# A minibinder against the glycine cleavage system H protein

A methionine on a loop of the bacterial glycine cleavage system H protein offered a hydrophobic foothold beside strands bearing acidic side chains. Variants of a 94-residue minibinder were compared at this site. All structures and binding outcomes were computed rather than measured, and may be mistaken.

Target sequence: MTDNTLPQDRSYTSEHIWLLEDDDGFIVGISDFAQAQLQEVVYVDMPAVGDMLEAGKEFGSVESMKSVNALFSPVSGKVAATNASLEDQPGLVNSDCYGQGWIVRLRKTDAPQTAPLLSAEEYQKFLGSLA

Starting binder: SSEEELRRRRKRLREVMKKEVERLKKVGREELGKSEEELRKLEEDALWLKRYIMHDPERLREFIENLEKFKGLSYEEMKEFIEREKEEARREAQ

A model of the two together, with the target as the first chain:
């Protein structure tokens, strides 16, 4: 774990999901902690464009040879896009989990329902409590 | 290799689960009068079931070996199957 592994521009959940808001909506992926626990990711089971996700509910999964982890949505919303690169290069989740390893984009909504969200600092403290 | 076999079984499970869920959603909507909320619950339960089976290589192997018993279940039989698996999972957690 090095400096810069926990971006300050987004929120996190206790299920190790990050949520980034930009001008076009929300972007969702898994944290560096989650990808490291999984080891080599071989498949990402993504929802369909147009699906409605509910905050705190499972919408897909990330598979490695070691384990299969559920993906829980950090926010309610309609899926605007999925990361097609993960179909051929699921290892982007390992190598660039905060960038090119993003999983879904949701449409922007007013006052969206969210799961409990942690700042980067709060998430760092949460990770420390798991030791 | 065992890695190739695991990948093959996982792929087969994903394909069968997707096909069966789509079939049952259609039957539920068109023949049984199920609400969209009920159909979403079925999808949620199917995601849980898929993960539960995939997580344990022995459970996955057994499921694939008995796949014909799973295919073609009615809507109510699928709900009963999932409920039995949830009860089994609860017992394993104790």
């Amino acid at each position: 774990m090095t400096d810069n592994t926990l971006p300050q521009d987004r929120s996190y959940t206790s299920e190790h999901i990050w949520l980034l808001e930009d001008d076009d909506g929300f972007i969702v992926g898994i944290s560096d902690f989650a990808q490291a626990q999984l080891q080599e990711v071989v498949y990402v089971d993504m929802p369909a464009v147009g699906d409605m996700l509910e905050a705190g509910k499972e919408f897909g999964s990330v598979e490695s040879m070691k384990s299969v982890n559920a993906l829980f949505s950090p926010v309610s919303g309609k899926v605007a896009a999925t990361n097609a690169s993960l179909e051929d290069q699921p290892g982007l989740v390992n190598s660039d989990c905060y960038g090119q390893g993003w999983i879904v984009r949701l449409r922007k909504t007013d006052a969206p329902q969210t799961a409990p969200l942690l700042s980067a600092e709060e998430y760092q403290k949460f990770l420390g409590s798991l030791a | 290799s065992s890695e190739e076999e695991l990948r093959r079984r996982r792929k087969r499970l994903r394909e069968v689960m997707k096909k069966e869920v789509e079939r049952l959603k259609k039957v539920g909507r068109e023949e049984l009068g199920k609400s969209e909320e009920e159909l979403r619950k079925l999808e949620e339960d199917a995601l849980w079931l898929k993960r539960y089976i995939m997580h344990d290589p022995e459970r996955l192997r057994e499921f694939i070996e008995n796949l014909e018993k799973f295919k073609g279940l009615s809507y109510e039989e699928m709900k009963e199957f999932i409920e039995r698996e949830k009860e089994e999972a609860r017992r394993e957690a104790q």

Binder helix 1 lay against target Met65, Ser64, Glu63 and Tyr43, while helix 2 met target Asp45, Glu58, Glu63, Val68 and Ala70. Each trial edited the current lead, initially the starting binder, and was judged against it.

## Helix 2 along the strands

Trial 1 made the edit Lys50→Ser, removing a lysine that formed a salt bridge with target Asp45. The prediction was a worse binder. The variant could not be placed reliably on the target, plausibly because serine lacked the reach and charge to pair with the aspartate.

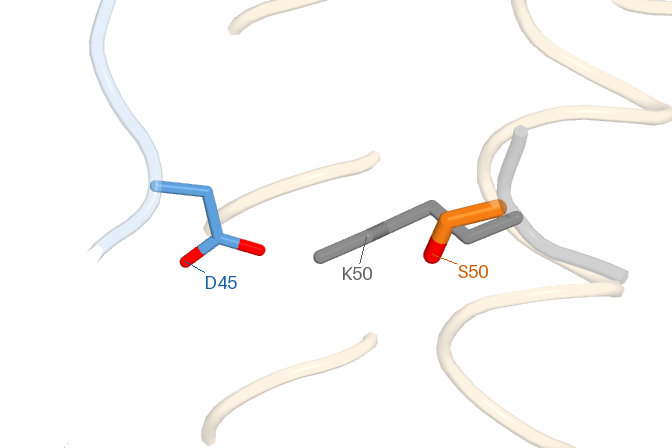
Binder Lys50→Ser near target Asp45, with the old side chain gray, the new one orange and target residues blue. The close-ups each come from a single predicted structure, whose polar contacts are dashed; the text counts only contacts that most of the models share.

Trial 2 tested Leu47→Arg, where the leucine grazed target Glu58 and Phe59. The computed outcome was a probable impairment. No dependable binding pose emerged, so contacts could not explain why a positive charge fared poorly beside an acidic residue.

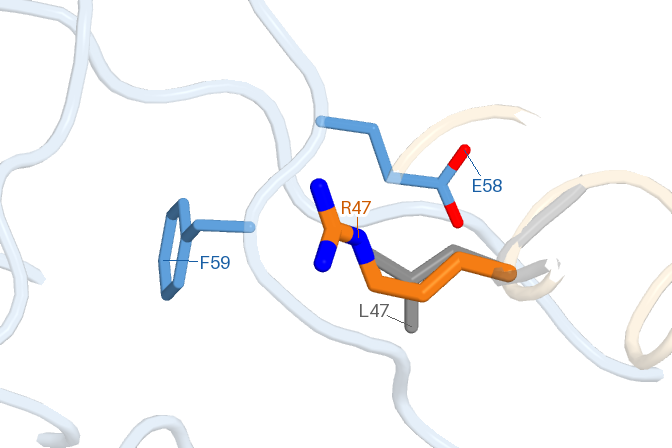
Binder Leu47→Arg, overlaid on the earlier pose, with target Glu58 and Phe59.

## Helix 1 beside the methionine loop

Trial 3 introduced Arg7→Phe, replacing an arginine in marginal contact with target Val42 and Met65. The variant was expected to bind more weakly than the current lead. Its position on the target was uncertain; a rigid aromatic ring may have been difficult to accommodate.

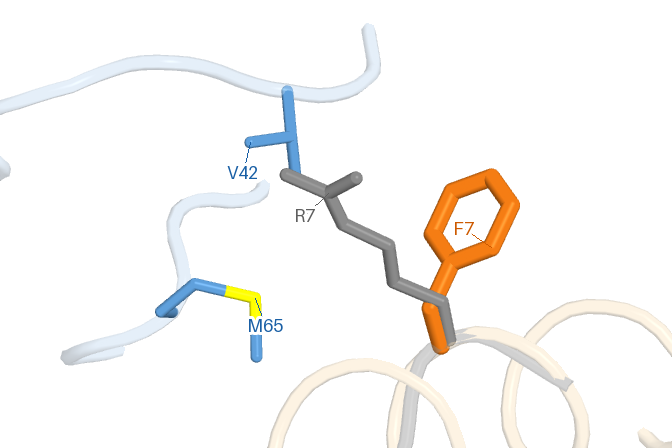
Binder Arg7→Phe, overlaid on the earlier pose, with target Val42 and Met65.

Trial 4 replaced the same lightly engaged arginine through Arg7→Leu. In predicted binding, this was a large improvement, and the variant became the current lead. Leu7 rested against target Met65, and binder Arg51 gained contact with target Val68. A moderately sized aliphatic side chain apparently suited the methionine better than a charge or a ring.

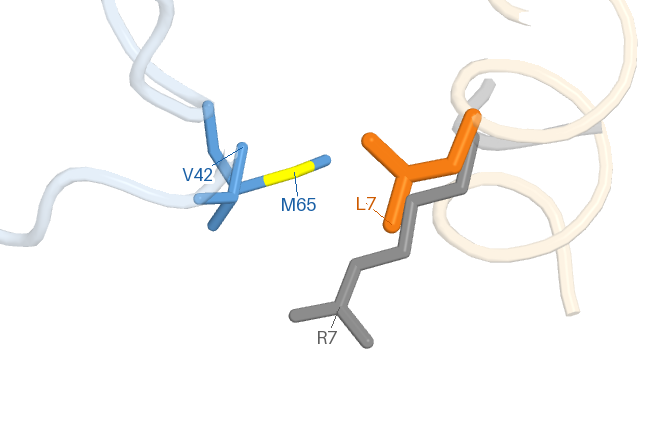
Binder Arg7→Leu with target Val42 and Met65.

## Contacts across both helices

Trial 5 combined Trp48→Phe + Met54→Ile. The tryptophan had brushed target Glu58, and the methionine had packed against target Glu63 and Val68. Together the edits rendered the modelled binder less adherent. Phe48 made no stable contact, Ile54 retained only Val68, and binder Arg51 lost its own contact with that valine. Reduced packing was a likely cause, though neither edit was tested alone.

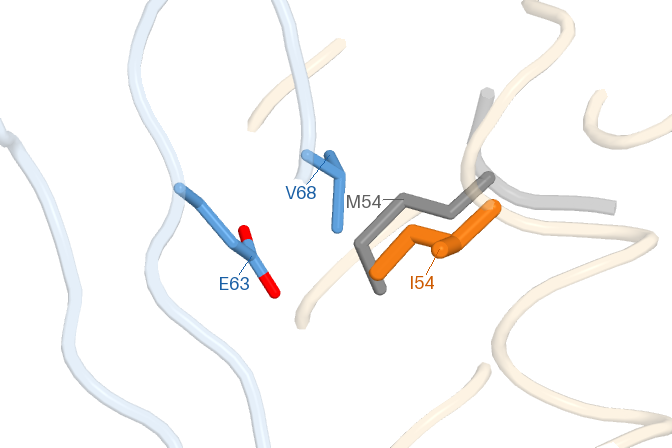
Binder Met54→Ile with target Glu63 and Val68.

Trial 6 applied Leu6→Met + Lys50→Thr. In the current lead, Leu6 only skimmed target Met65, while Lys50 paired with target Asp45. With both edits, binding was predicted to go down. Binder Met6 settled against target Met65, but Thr50 had no lasting partner. As in trial 1, the missing salt bridge may have been responsible.

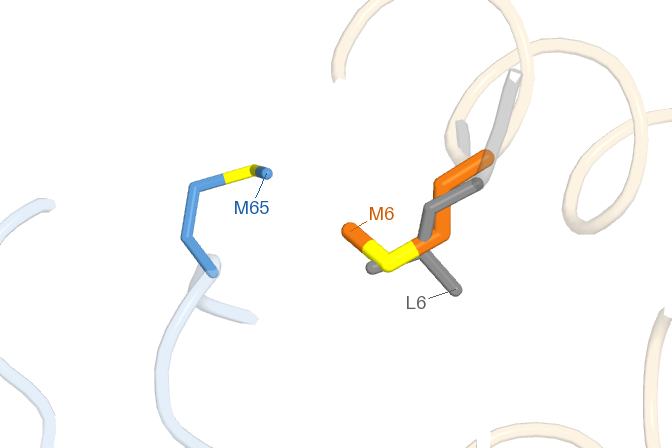
Binder Leu6→Met with target Met65.

## The target-facing side of helix 2

Trial 7 paired Leu47→Tyr + Met54→Arg. The leucine had by now packed against target Glu58 and Phe59, and the methionine against target Glu63 and Val68. The prediction was a much worse binder. No credible pose was obtained, and this trial could not apportion the loss between the edits.

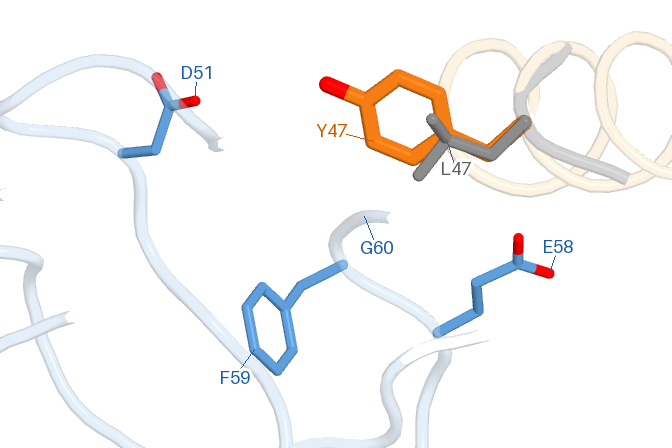
Binder Leu47→Tyr, overlaid on the earlier pose, with target Asp51, Glu58, Phe59 and Gly60.

Trial 8 made Met54→Arg alone, removing the same contacts with target Glu63 and Val68. A severe impairment was predicted, again without a reliable pose. Arginine probably brought charge where nonpolar packing was needed, despite the nearby glutamate. This edit could account for trial 7, leaving the effect of tyrosine unresolved.

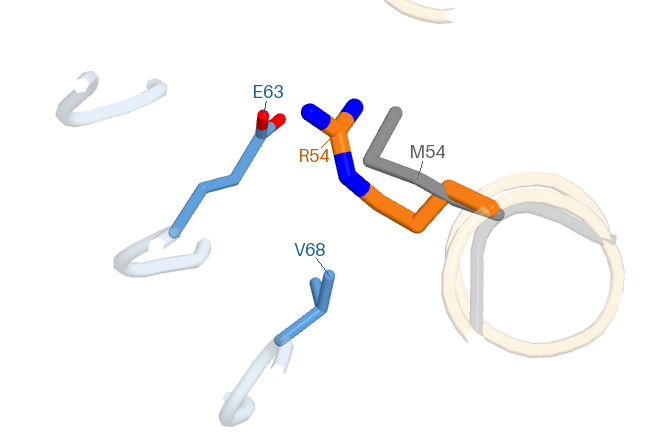
Binder Met54→Arg, overlaid on the earlier pose, with target Glu63 and Val68.

Trial 9 tested Glu44→Gln, where the glutamate formed a salt bridge with target Lys57. The variant was expected to bind more tightly than the current lead, and replaced it. Gln44 formed a hydrogen bond to the backbone of target Glu58. The amide, unlike a carboxylate, could donate a hydrogen bond, and shedding a negative charge may also have helped near this acidic surface.

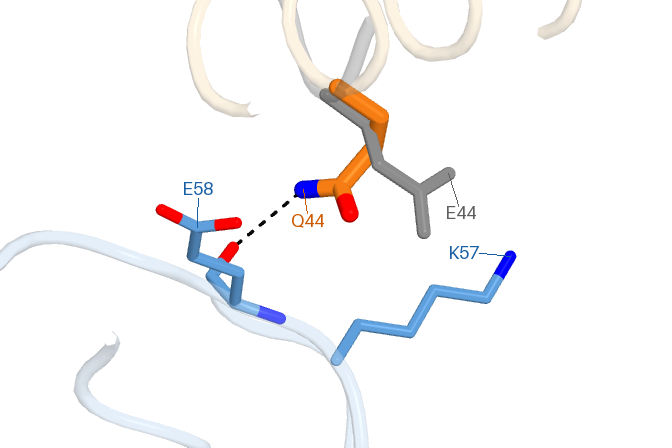
Binder Glu44→Gln with target Lys57 and Glu58.

## The target-facing side of helix 1

Trial 10 introduced Glu3→Val at a residue lying against target Met65. In computed binding, this was a step backward from the current lead. Valine kept that contact, so the contacts did not explain the decline. Its lower preference for helices was one possible factor.

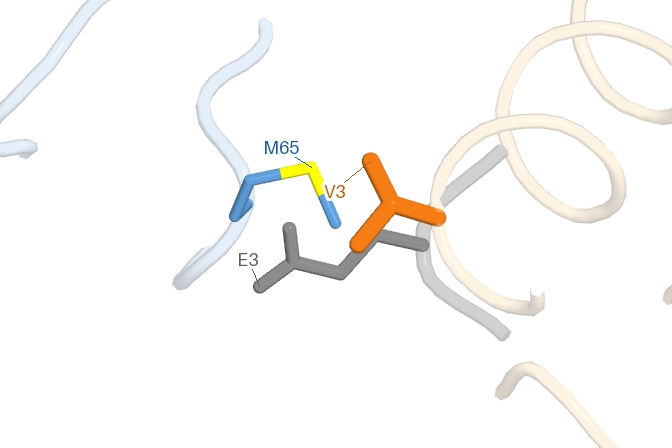
Binder Glu3→Val with target Met65.

Trial 11 made Arg14→Ala, shortening a side chain that leaned on target Tyr43 and formed a salt bridge with target Glu63. The edit left the binder with a much weaker predicted hold. No well-defined complex resulted, suggesting that a methyl group could not replace the arginine's combination of packing and charge pairing.

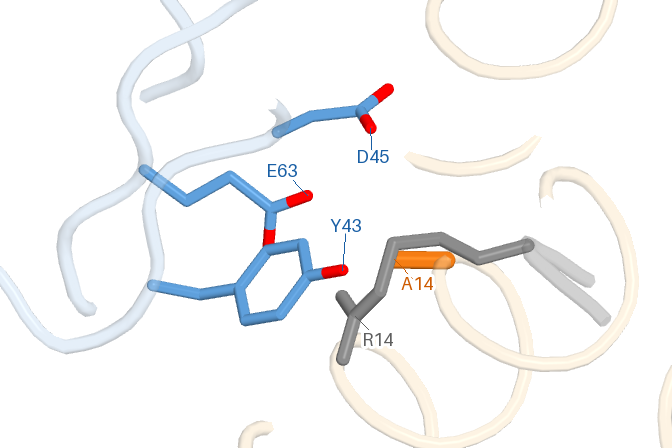
Binder Arg14→Ala with target Tyr43, Asp45 and Glu63.

## The surface around target Glu58 and Ala70

Trial 12 combined Arg51→Ile + His55→Ser. The arginine had contacted target Glu58, Ser61, Val68 and Ala70, with a salt bridge to Glu58, whereas the histidine had no consistent partner. With these edits, binding was predicted to go up, and both were carried forward. Ile51 packed against target Glu58, Ser61 and Ala70, Ser55 grazed target Val68, and binder Leu47 gained contact with target Gly60. Smaller side chains may have let the helix sit more snugly, but the gain could be assigned only to the pair.

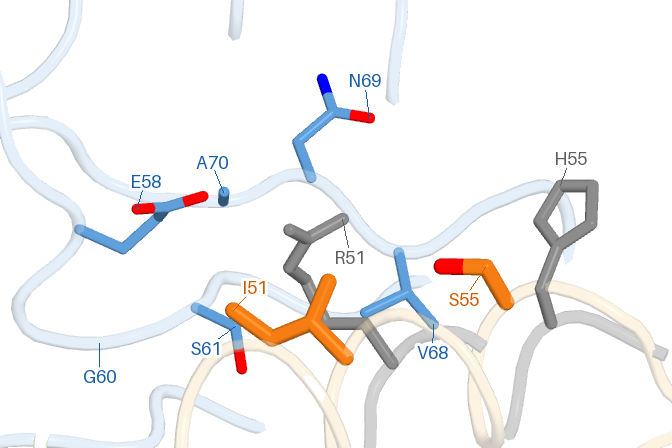
Binder Arg51→Ile + His55→Ser with target Glu58, Gly60, Ser61, Val68, Asn69 and Ala70.

Trial 13 applied Glu3→Tyr + Ile51→Val. The glutamate had touched target Met65, and the isoleucine had covered target Glu58, Ser61 and Ala70. The computed result was a far worse binder. Tyr3 maintained the methionine contact, but Val51 only brushed target Ser61, Val68 and Ala70. A new salt bridge between binder Arg40 and target Glu54 did not compensate. Valine may have underfilled the site, although tyrosine could also have contributed.

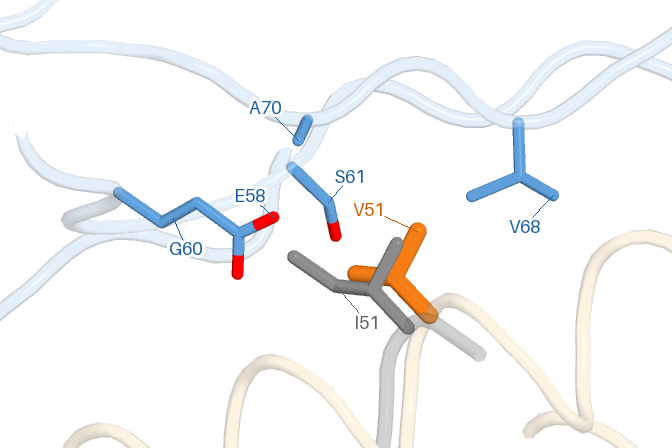
Binder Ile51→Val with target Glu58, Gly60, Ser61, Val68 and Ala70.

Trial 14 paired Arg12→Glu + Leu47→Val. The arginine had no persistent target contact, while the leucine lay across target Glu58, Phe59 and Gly60. Predicted binding was about the same, and the current lead was retained. Glu12 remained unengaged, and Val47 kept Glu58 and Phe59 but not Gly60. New contacts from binder Arg14 to target Asp45 and binder Arg40 to target Met52 may have offset that loss.

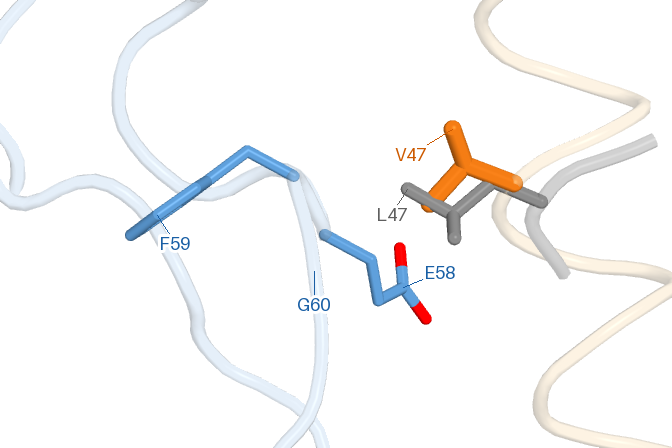
Binder Leu47→Val with target Glu58, Phe59 and Gly60.

Trial 15 tested Ile51→Glu at the residue covering target Glu58, Ser61 and Ala70. The variant was expected to bind far more weakly than the current lead. Glu51 still met Ala70 but placed its negative charge near Glu58, and binder Leu47 lost contact with target Gly60. Repulsion and poorer packing probably acted together.

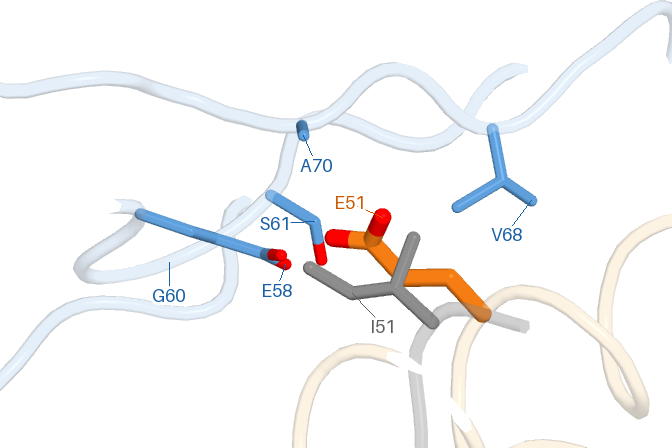
Binder Ile51→Glu with target Glu58, Gly60, Ser61, Val68 and Ala70.

Trial 16 applied Leu47→Arg to the current lead, whose leucine spanned target Glu58, Phe59 and Gly60. In predicted binding, this was a step backward. Arg47 packed against Glu58 and Phe59 and hydrogen-bonded to the latter's backbone, but lost Gly60, while binder Gln44 lost its packing against target Lys57. The added bond apparently did not repay the disturbed fit.

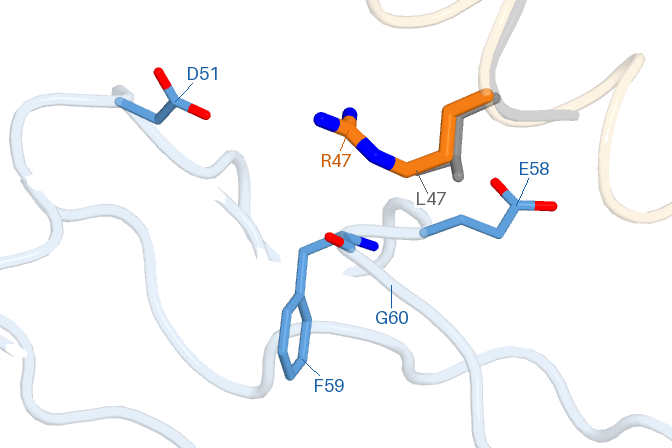
Binder Leu47→Arg with target Asp51, Glu58, Phe59 and Gly60.

## The whole interface

The best design came from trial 12 and carried Arg7→Leu + Glu44→Gln + Arg51→Ile + His55→Ser. It was predicted to bind far better than the starting binder, with a confidently modelled interface.

Final binder: SSEEELLRRRKRLREVMKKEVERLKKVGREELGKSEEELRKLEQDALWLKIYIMSDPERLREFIENLEKFKGLSYEEMKEFIEREKEEARREAQ

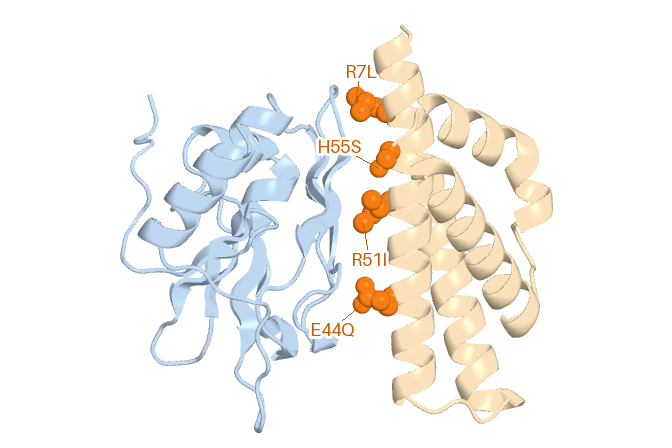
The final complex, with the target pale blue, the binder pale orange and side chains differing from the start as orange spheres.

On binder helix 1, the predictions favored leucine at position 7 against target Met65, over arginine or phenylalanine, and glutamate over valine at position 3. They strongly favored keeping Arg14, whose long, positive side chain engaged target Tyr43 and Glu63. Binder Arg10 also paired with Glu63 and bonded to the backbone of target Ser64, but was never varied.

On helix 2, the predictions favored a neutral amide at position 44 for the backbone of target Glu58, and lysine at position 50 for target Asp45. Nonpolar side chains supplied the packing: Leu47 over target Glu58, Phe59 and Gly60, Ile51 (introduced with Ser55) over target Glu58, Ser61 and Ala70, and Met54 over target Glu63 and Val68. Despite the site's acidity, the predictions argued against arginine at binder positions 47 and 54. They also disfavored an acidic residue at position 51 and short, uncharged replacements for binder Arg14 or Lys50.